The target is ACR from Rhodobacterales.

Target sequence: MLPFANFAQANCPKTDFIISGSWGDAAFKVALARTPEQRNRGLMFVTDLPDQSGMLFIYPNPQSVSFWMKNTPLGLDMLFIDEGGIVQRVKHSATPFSTELIDGGSDIQYVLEVAAGSAAKYGISKGDRSAHPSIGPDADPRCDGF

Starting binder sequence: PSEEEMFEFAQKIVEVALKDEELFEEVAEFIKELAKKYGVDVEISPNGRSISIANRDEFFNKSYDELMKKLKEQ

A model of the two together, with the target as the first chain:
């Protein structure tokens, strides 16, 4: 069983996370972190991530967020995404195991974590658009959690 | 409170958590009490991946002085 299993998202469509910019589109298969417990665990203790895979953190509303790499051996890129699905900040290659906080900013409702180097590979930057059934005002009700 | 002040607050919480787990539990409970008082969601977990504050402006506009006083008492 994958560590990302989530009973609350059993009916949420299993669709790739798509991020789009002037450079084109990129797709990632994502596990969802919707509950506080899932978000707190994240990718801690995960030593390998399949190619083009990640974790999508979903908050119930926009928040100010700070992330760190405590207990996280896998190098990660972090995309901090507002309620409309627009990338607001990108942290490139967060240092494994670091307890230095990473400022995600304010008005963030989604965070995508992918393998370090993924953002640079495509040129993902502020202003790029994300799409997933969990994102935005038209989000699939099956993906709202409770 | 500015976005910079919010981040500095999060860093102070982390410093407490890394130094003194008992003190962190006291501060975290105080923050949760303020969040309940003002109807704001807060996620604080030094053994997890993130610190997040829903309705940030409302929470800090109502609680900043109380929070900073509590932290200075430490």
């Amino acid at each position: 069983m994958l560590p990302f299993a989530n009973f609350a998202q059993a009916n949420c469509p299993k669709t790739d996370f798509i991020i789009s910019g002037s450079w084109g589109d990129a797709a990632f298969k994502v596990a969802l972190a919707r509950t506080p417990e899932q978000r707190n665990r994240g990718l801690m203790f995960v030593t390998d991530l399949p190619d083009q895979s990640g974790m999508l953190f979903i908050y119930p509303n926009p928040q100010s967020v700070s992330f760190w790499m405590k207990n996280t051996p896998l190098g990660l890129d972090m995309l901090f995404i507002d309620e409309g699905g627009i990338v607001q900040r990108v942290k490139h290659s967060a240092t494994p195991f670091s307890t230095e906080l990473i400022d995600g900013g304010s008005d963030i409702q989604y965070v995508l974590e992918v393998a370090a180097g993924s953002a640079a590979k495509y040129g993902i930057s502020k202003g790029d658009r994300s799409a997933h059934p969990s994102i935005g005002p038209d989000a699939d009700p099956r993906c709202d959690g409770f | 409170p500015s976005e910079e002040e919010m981040f500095e607050f999060a860093q102070k919480i982390v410093e407490v958590a890394l130094k003194d787990e008992e003190l962190f539990e006291e501060v975290a409970e105080f923050i949760k009490e303020l969040a309940k008082k003002y109807g704001v969601d807060v996620e604080i977990s030094p053994n997890g991946r993130s610190i997040s504050i829903a309705n940030r402006d409302e929470f800090f506009n109502k609680s900043y002085d109380e929070l900073m006083k509590k932290l200075k008492e430490q």

All structures here are predictions, and computation alone decides whether a change strengthens, weakens or maintains binding.

What does Phe7Leu, in the binder's first helix, do to the starting design?

Result: The mutant underperforms in silico. Phe7 rests against the target's Leu101 and Asp103, and with leucine the complex cannot be modelled reliably. The broad aromatic ring probably covers this surface better than a smaller, branched side chain. The starting design remains the running best.

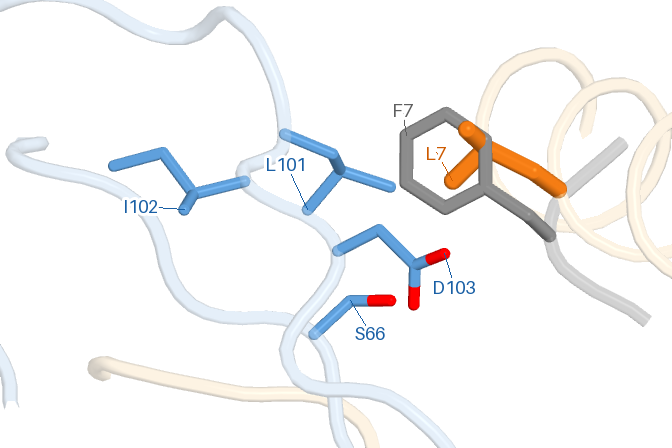
Phe7Leu near the target's Leu101, Ile102 and Asp103, with the old side chain gray, the new one orange and target residues blue. Each close-up shows one of several predicted models, with close polar atoms joined by dashes; the text counts only contacts that most of the models share.

How do Phe7Lys and Gln11Tyr, a turn apart on that helix, fare together?

Result: Predicted binding is weaker. Lysine replaces the ring lying on the target's Leu101 and Asp103, and tyrosine replaces a glutamine that only grazes Leu101. No dependable placement emerges. Losing Phe7 could be explanation enough, so the tyrosine cannot be judged separately.

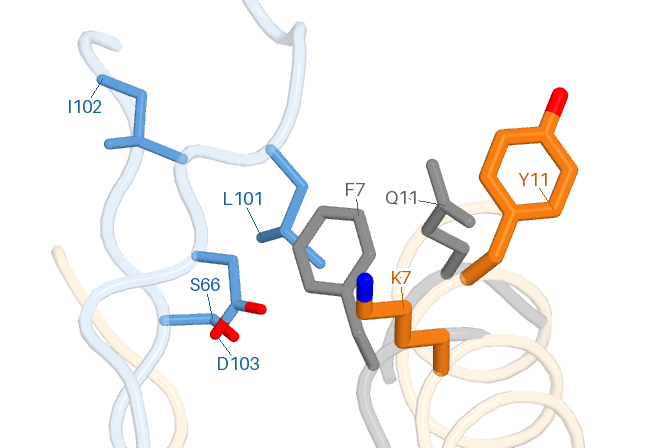
Phe7Lys and Gln11Tyr with the target's Ser66, Leu101, Ile102 and Asp103.

What follows from Gly48Ser in a binder loop, with Ser52Asn in the adjoining strand?

Result: The pair is computed to be unfavorable. Gly48 hydrogen-bonds through its backbone to the target's Trp68, while Ser52 sits against Tyr59 and Gln63 and hydrogen-bonds to the latter. Both replacements add bulk and might crowd these sites, but the mutant's model is too uncertain to show it.

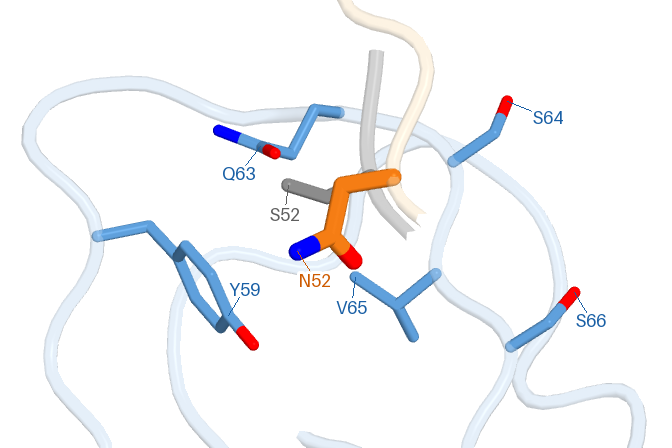
Ser52Asn with the target's Tyr59 and Gln63 through Ser66.

How does Arg49Leu, just before the binder's strand, compare with the running best?

Result: It is inferior by the score, with no trustworthy bound structure. Arg49 makes backbone hydrogen bonds with the target's Asn40 and Trp68. Its side chain lies on Met44, hydrogen-bonds to the Trp68 backbone and forms a salt bridge with Glu113. Leucine can supply neither of those polar side-chain interactions, which probably matters in this binding arrangement.

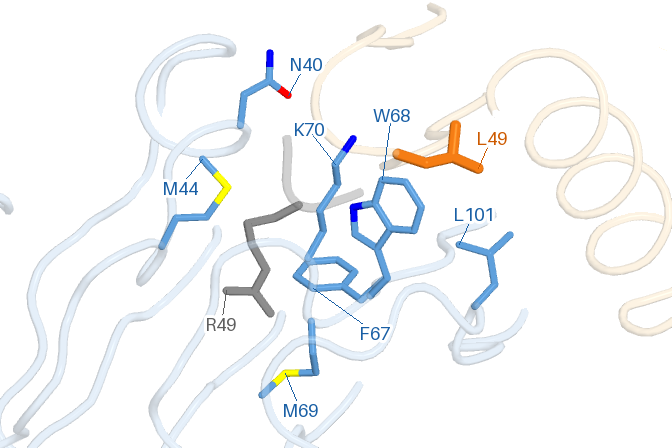
Arg49Leu, overlaid on the earlier design's pose, with the target's Asn40, Met44, Phe67 and Trp68.

What happens with Leu18Ile in the binder's first helix and Ser52Ile in its strand?

Result: This mutant underperforms in silico, and its position on the target is uncertain. Leu18 had touched the target's Thr99, and Ser52 had hydrogen-bonded to Gln63. Isoleucine branches close to the backbone and lacks a hydroxyl, so either altered packing or the missing bond could be responsible.

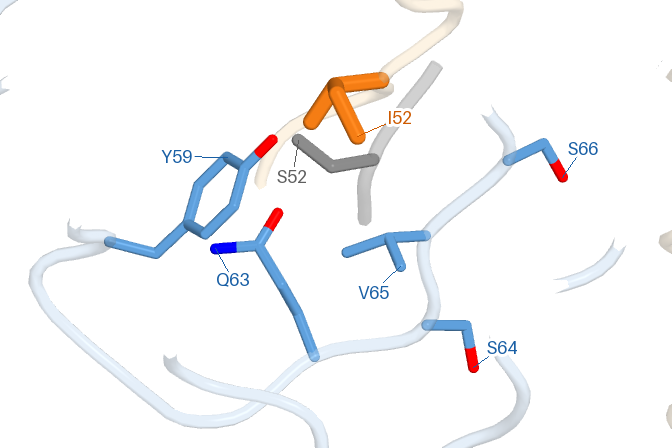
Ser52Ile beside the target's Tyr59, Gln63, Ser64 and Val65.

What is the effect of Glu3Ser near the binder's N-terminus, with Ala54Ser just after its strand?

Result: Predicted binding is stronger, and this mutant becomes the running best. Glu3 hydrogen-bonded to the backbone of the target's Ser106 but sat near the like-charged Asp103. Ser3 makes no lasting contact, presumably easing that repulsion. Ala54 only brushed the target's Asn61 to Gln63, whereas Ser54 forms a backbone hydrogen bond to Gln63. The binder's Phe7 also gains contact with Ile102, and its Asp41 bonds to Asn61. Either mutation, or both, may account for the gain.

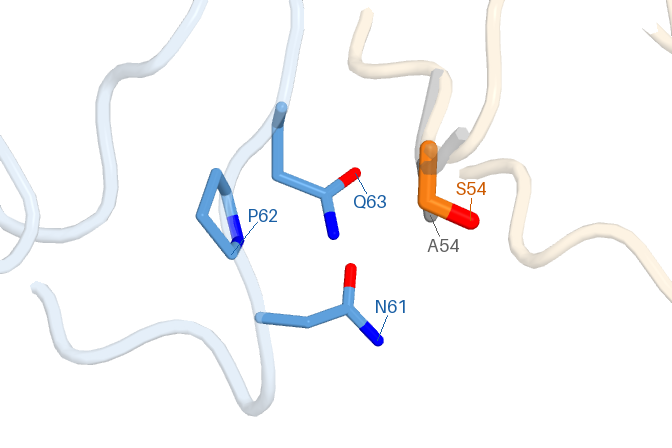
Ala54Ser with the target's Asn61, Pro62 and Gln63.

With both serines in place, what does Ala10Leu do in the binder's first helix?

Result: The mutation is computed to be favorable and is carried forward. Alanine skims the target's Leu101, and leucine skims Ser66 as well, while the binder's Arg56 loses a hydrogen bond to Ser106. These contacts hardly explain the gain. Leucine may fill spare room at the interface or support the binder's fold.

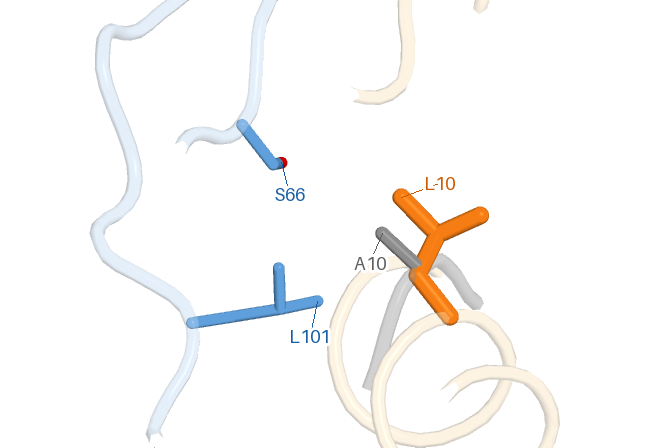
Ala10Leu near the target's Ser66 and Leu101.

How does the running best respond to Leu10Tyr together with the loop mutation Glu43Leu?

Result: Predicted binding is far weaker, and no convincing complex forms in the model. Glu43 lies against the target's Pro36 and makes a salt bridge with Arg39, which leucine cannot do. Tyrosine may also be too large for the space by Ser66 and Leu101. The two effects cannot be separated.

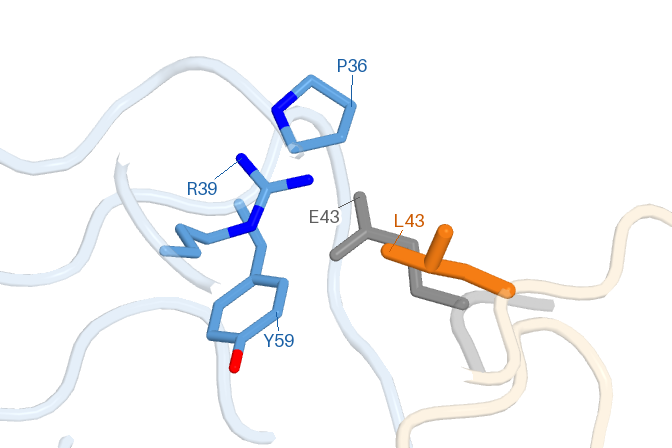
Glu43Leu with the target's Pro36, Arg39 and Tyr59.

What comes of Ser50Asn, in the binder's strand?

Result: The mutant is inferior by the score. Like serine, asparagine hydrogen-bonds to the target's Tyr59 and touches Phe67, and it adds a bond to the Arg39 backbone. The binder's Gln11 and Ile51 gain packing on Leu101 and its Arg56 pairs with Asp103, although its Asp41 loses Asn61. The contacts leave the decline unexplained, showing that additional interactions need not improve a prediction.

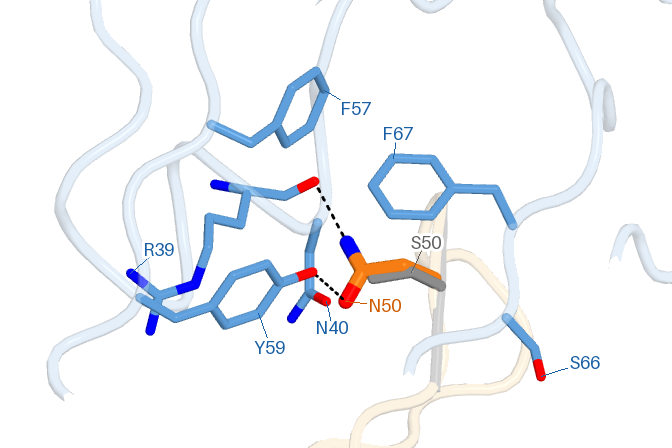
Ser50Asn among the target's Arg39, Tyr59, Ser66 and Phe67.

How do Asp41Tyr and Ser54Leu, in binder loops, perform with Arg56Leu in the third helix?

Result: The mutant underperforms by a wide margin in silico and has no reliable bound model. Beforehand, Asp41 hydrogen-bonds to the target's Asn61, the Ser54 backbone bonds to Gln63, and Arg56 rests on Ser64. Bulky replacements at 41 and 54 may suit this polar edge poorly, though no single mutation can be blamed.

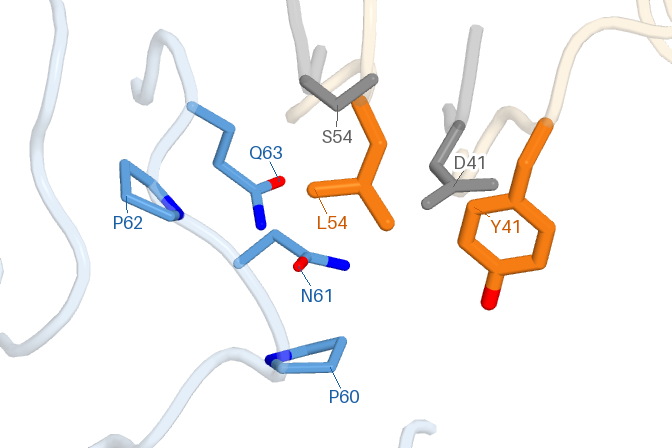
Ser54Leu and Asp41Tyr with the target's Pro60, Asn61, Pro62 and Gln63.

What does Ser50Thr do in the binder's strand?

Result: Predicted binding is essentially unchanged, and the running best stays as it is. Threonine preserves the hydrogen bond to the target's Tyr59 and the contact with Phe67, adding packing on Arg39 and a bond to the Ser66 backbone. The site appears to accept either small hydroxyl side chain.

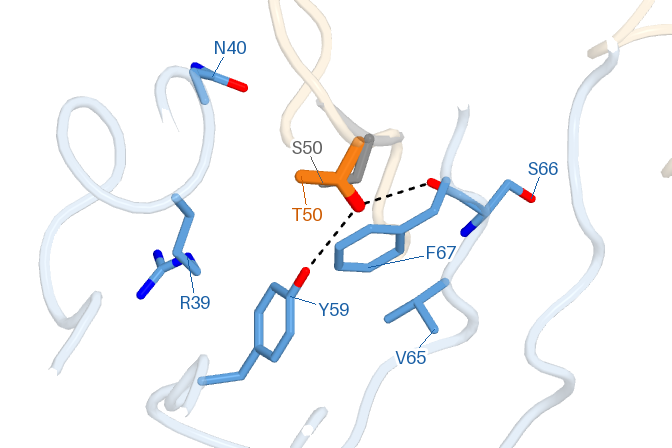
Ser50Thr with the target's Arg39, Tyr59, Ser66 and Phe67.

What is the outcome when the binder carries both Phe7Leu and Arg49Lys?

Result: The combination is computed to be strongly unfavorable. Leu7 touches the target's Asp103 but gives up Leu101 and Ile102. Lys49 keeps the Glu113 salt bridge and the bonds to Trp68, but loses the backbone bond with Asn40 and trades Met44 for packing on Asn40, Phe57 and Phe67. The binder's Asp41 also loses Asn61. Phe7Leu was unfavorable alone, so lysine's share is unclear.

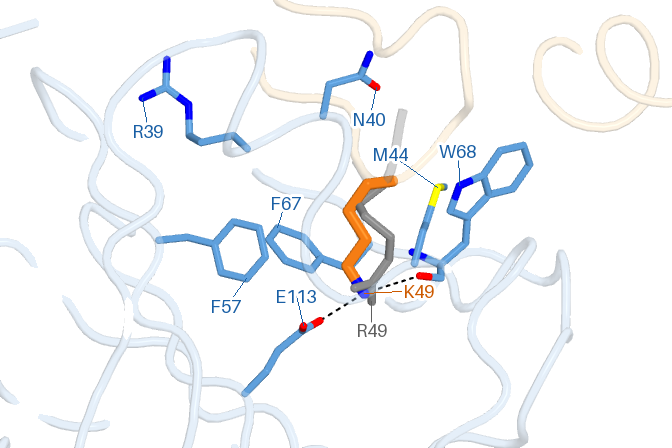
Arg49Lys with the target's Asn40, Met44, Phe57, Phe67, Trp68 and Glu113.

How does a binder with Phe7Leu, Gln11Met and Glu43Met compare?

Result: It underperforms the running best in silico. Leu7 leaves the target's Leu101 to Asp103 patch and merely grazes Ser64. Met11 packs against Leu101 in place of glutamine's hydrogen bond to that residue's backbone. Met43 keeps Pro36 but cannot pair with Arg39. The binder's Phe24, Arg49 and Arg56 gain contacts, while its Asp41 and Ser50 lose hydrogen bonds. The gains apparently fail to offset the losses.

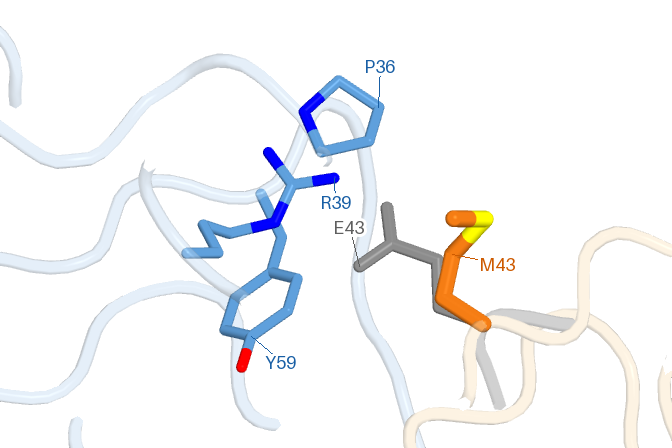
Glu43Met near the target's Pro36, Arg39 and Tyr59.

What does Leu10Asn bring to the binder's first helix?

Result: Predicted binding is weaker. Leucine only lightly touches the target's Ser66 and Leu101, whereas asparagine hydrogen-bonds to Ser66. That bond may not repay the cost of taking an amide out of water, and asparagine is a poorer helix former. A medium-sized nonpolar residue seems best suited here.

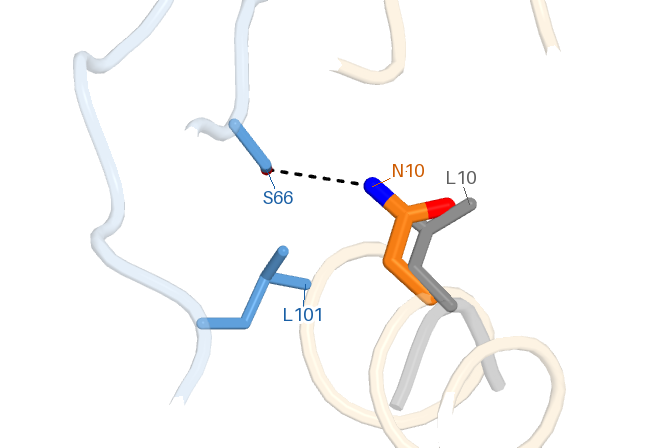
Leu10Asn with the target's Ser66 and Leu101.

What happens when Arg49Val accompanies Ile53Ser in the binder's strand?

Result: The mutant is about level by the score and is not adopted. The binder shifts on the target. Val49 lacks the Glu113 salt bridge, instead packing on Trp68 and pairing backbones with Ser66. Ser53 bonds to Pro62 and Asp107, where isoleucine's backbone bonded to Gln63 and Ser64. The binder's Phe7 moves from Leu101 to Ser64 and Val65. This different arrangement may compensate for losing arginine, so it says little about valine in the original one.

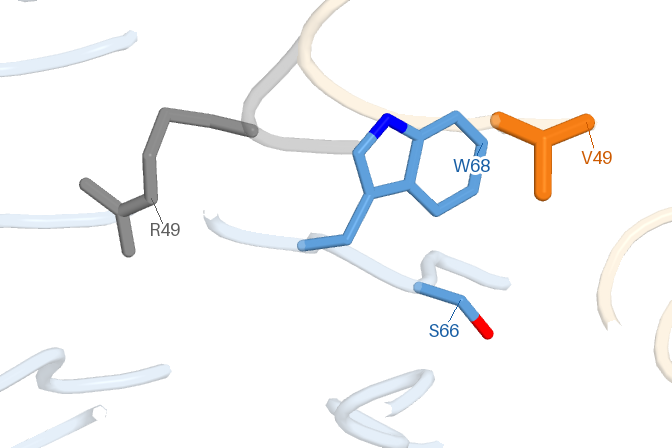
Arg49Val with the target's Ser66 and Trp68, the old binder overlaid on the new pose.

How does Ser50Thr fare alongside Arg56Leu and Leu67Ile, both in the binder's third helix?

Result: The mutant outperforms in silico and becomes the running best. Thr50 again keeps the target's Tyr59 and Phe67 while adding Arg39 and the Ser66 backbone. Leu56 rests on Ser64 as arginine did, and the binder's Gln11 gains packing on Leu101. Binder position 67 has no persistent target contact with either side chain. Since Ser50Thr alone was neutral, the helix mutations probably contribute, but the contacts do not reveal how.

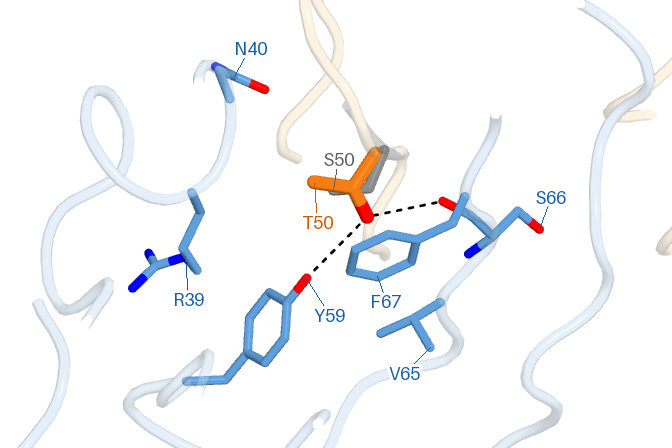
Ser50Thr with the target's Arg39, Asn40, Tyr59, Ser66 and Phe67.

What do Asn47Glu in the binder's loop and Ser52Ala in its strand do together?

Result: This mutant is far inferior by the score. Asn47 brushes the target's Asn40, Met44 and Lys70, and glutamate brushes only the first two. Ala52 still sits against Tyr59 and Gln63, while the binder's Thr50 loses its packing on Arg39. Such small changes do not account for so large a drop, though the added charge or the missing hydroxyl could be involved.

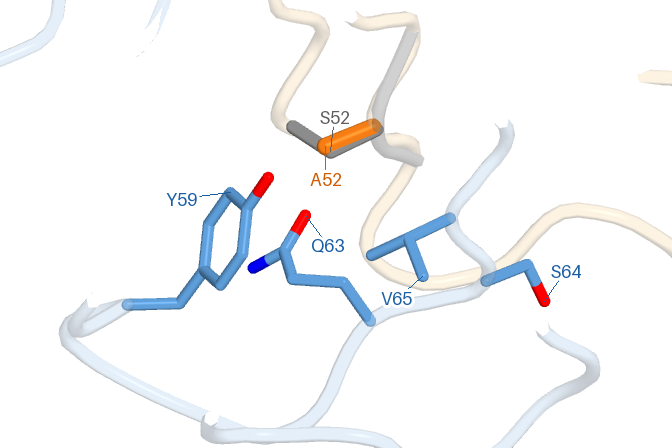
Ser52Ala with the target's Tyr59, Gln63, Ser64 and Val65.

The best design overall carries Glu3Ser, Ala10Leu, Ser50Thr, Ala54Ser, Arg56Leu and Leu67Ile. Its predicted binding is far stronger than the starting design's, and its interface is modelled with confidence.

Final binder sequence: PSSEEMFEFLQKIVEVALKDEELFEEVAEFIKELAKKYGVDVEISPNGRTISISNLDEFFNKSYDEIMKKLKEQ

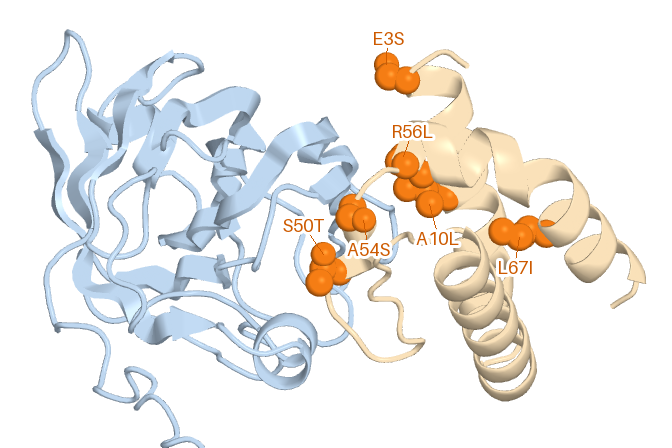
The final complex, with the target pale blue, the binder pale orange and side chains that differ from the start as orange spheres.

On this target, the predictions favor a binder strand that pairs with an exposed target strand: binder Ile51 with Ser66 and Ile53 with Ser64, extended by backbone bonds from Ser54 to Gln63 and from Pro46, Gly48 and Arg49 to the region of Trp68 and Lys70. In this arrangement they favor arginine at binder position 49, reaching the target's Glu113, and serine or threonine at 50, facing Tyr59 and Phe67. Serine at 52 and glutamate at 43, opposite the target's Arg39, look worth keeping, though both were only replaced alongside other mutations.

The binder's first helix covers a largely nonpolar patch, with Phe7 on the target's Leu101 to Asp103, Val14 on Trp68 and Leu101, and Leu18 on Trp68 and Thr99. The predictions favor an aromatic ring at 7, leucine at 10 and, less certainly, a neutral residue at 3, near the target's Asp103. They disfavor leucine at 7 or 49 and asparagine at 10 or 50, and they counsel caution with bulky residues at 41, 48, 52 and 54 or a negative charge at 47.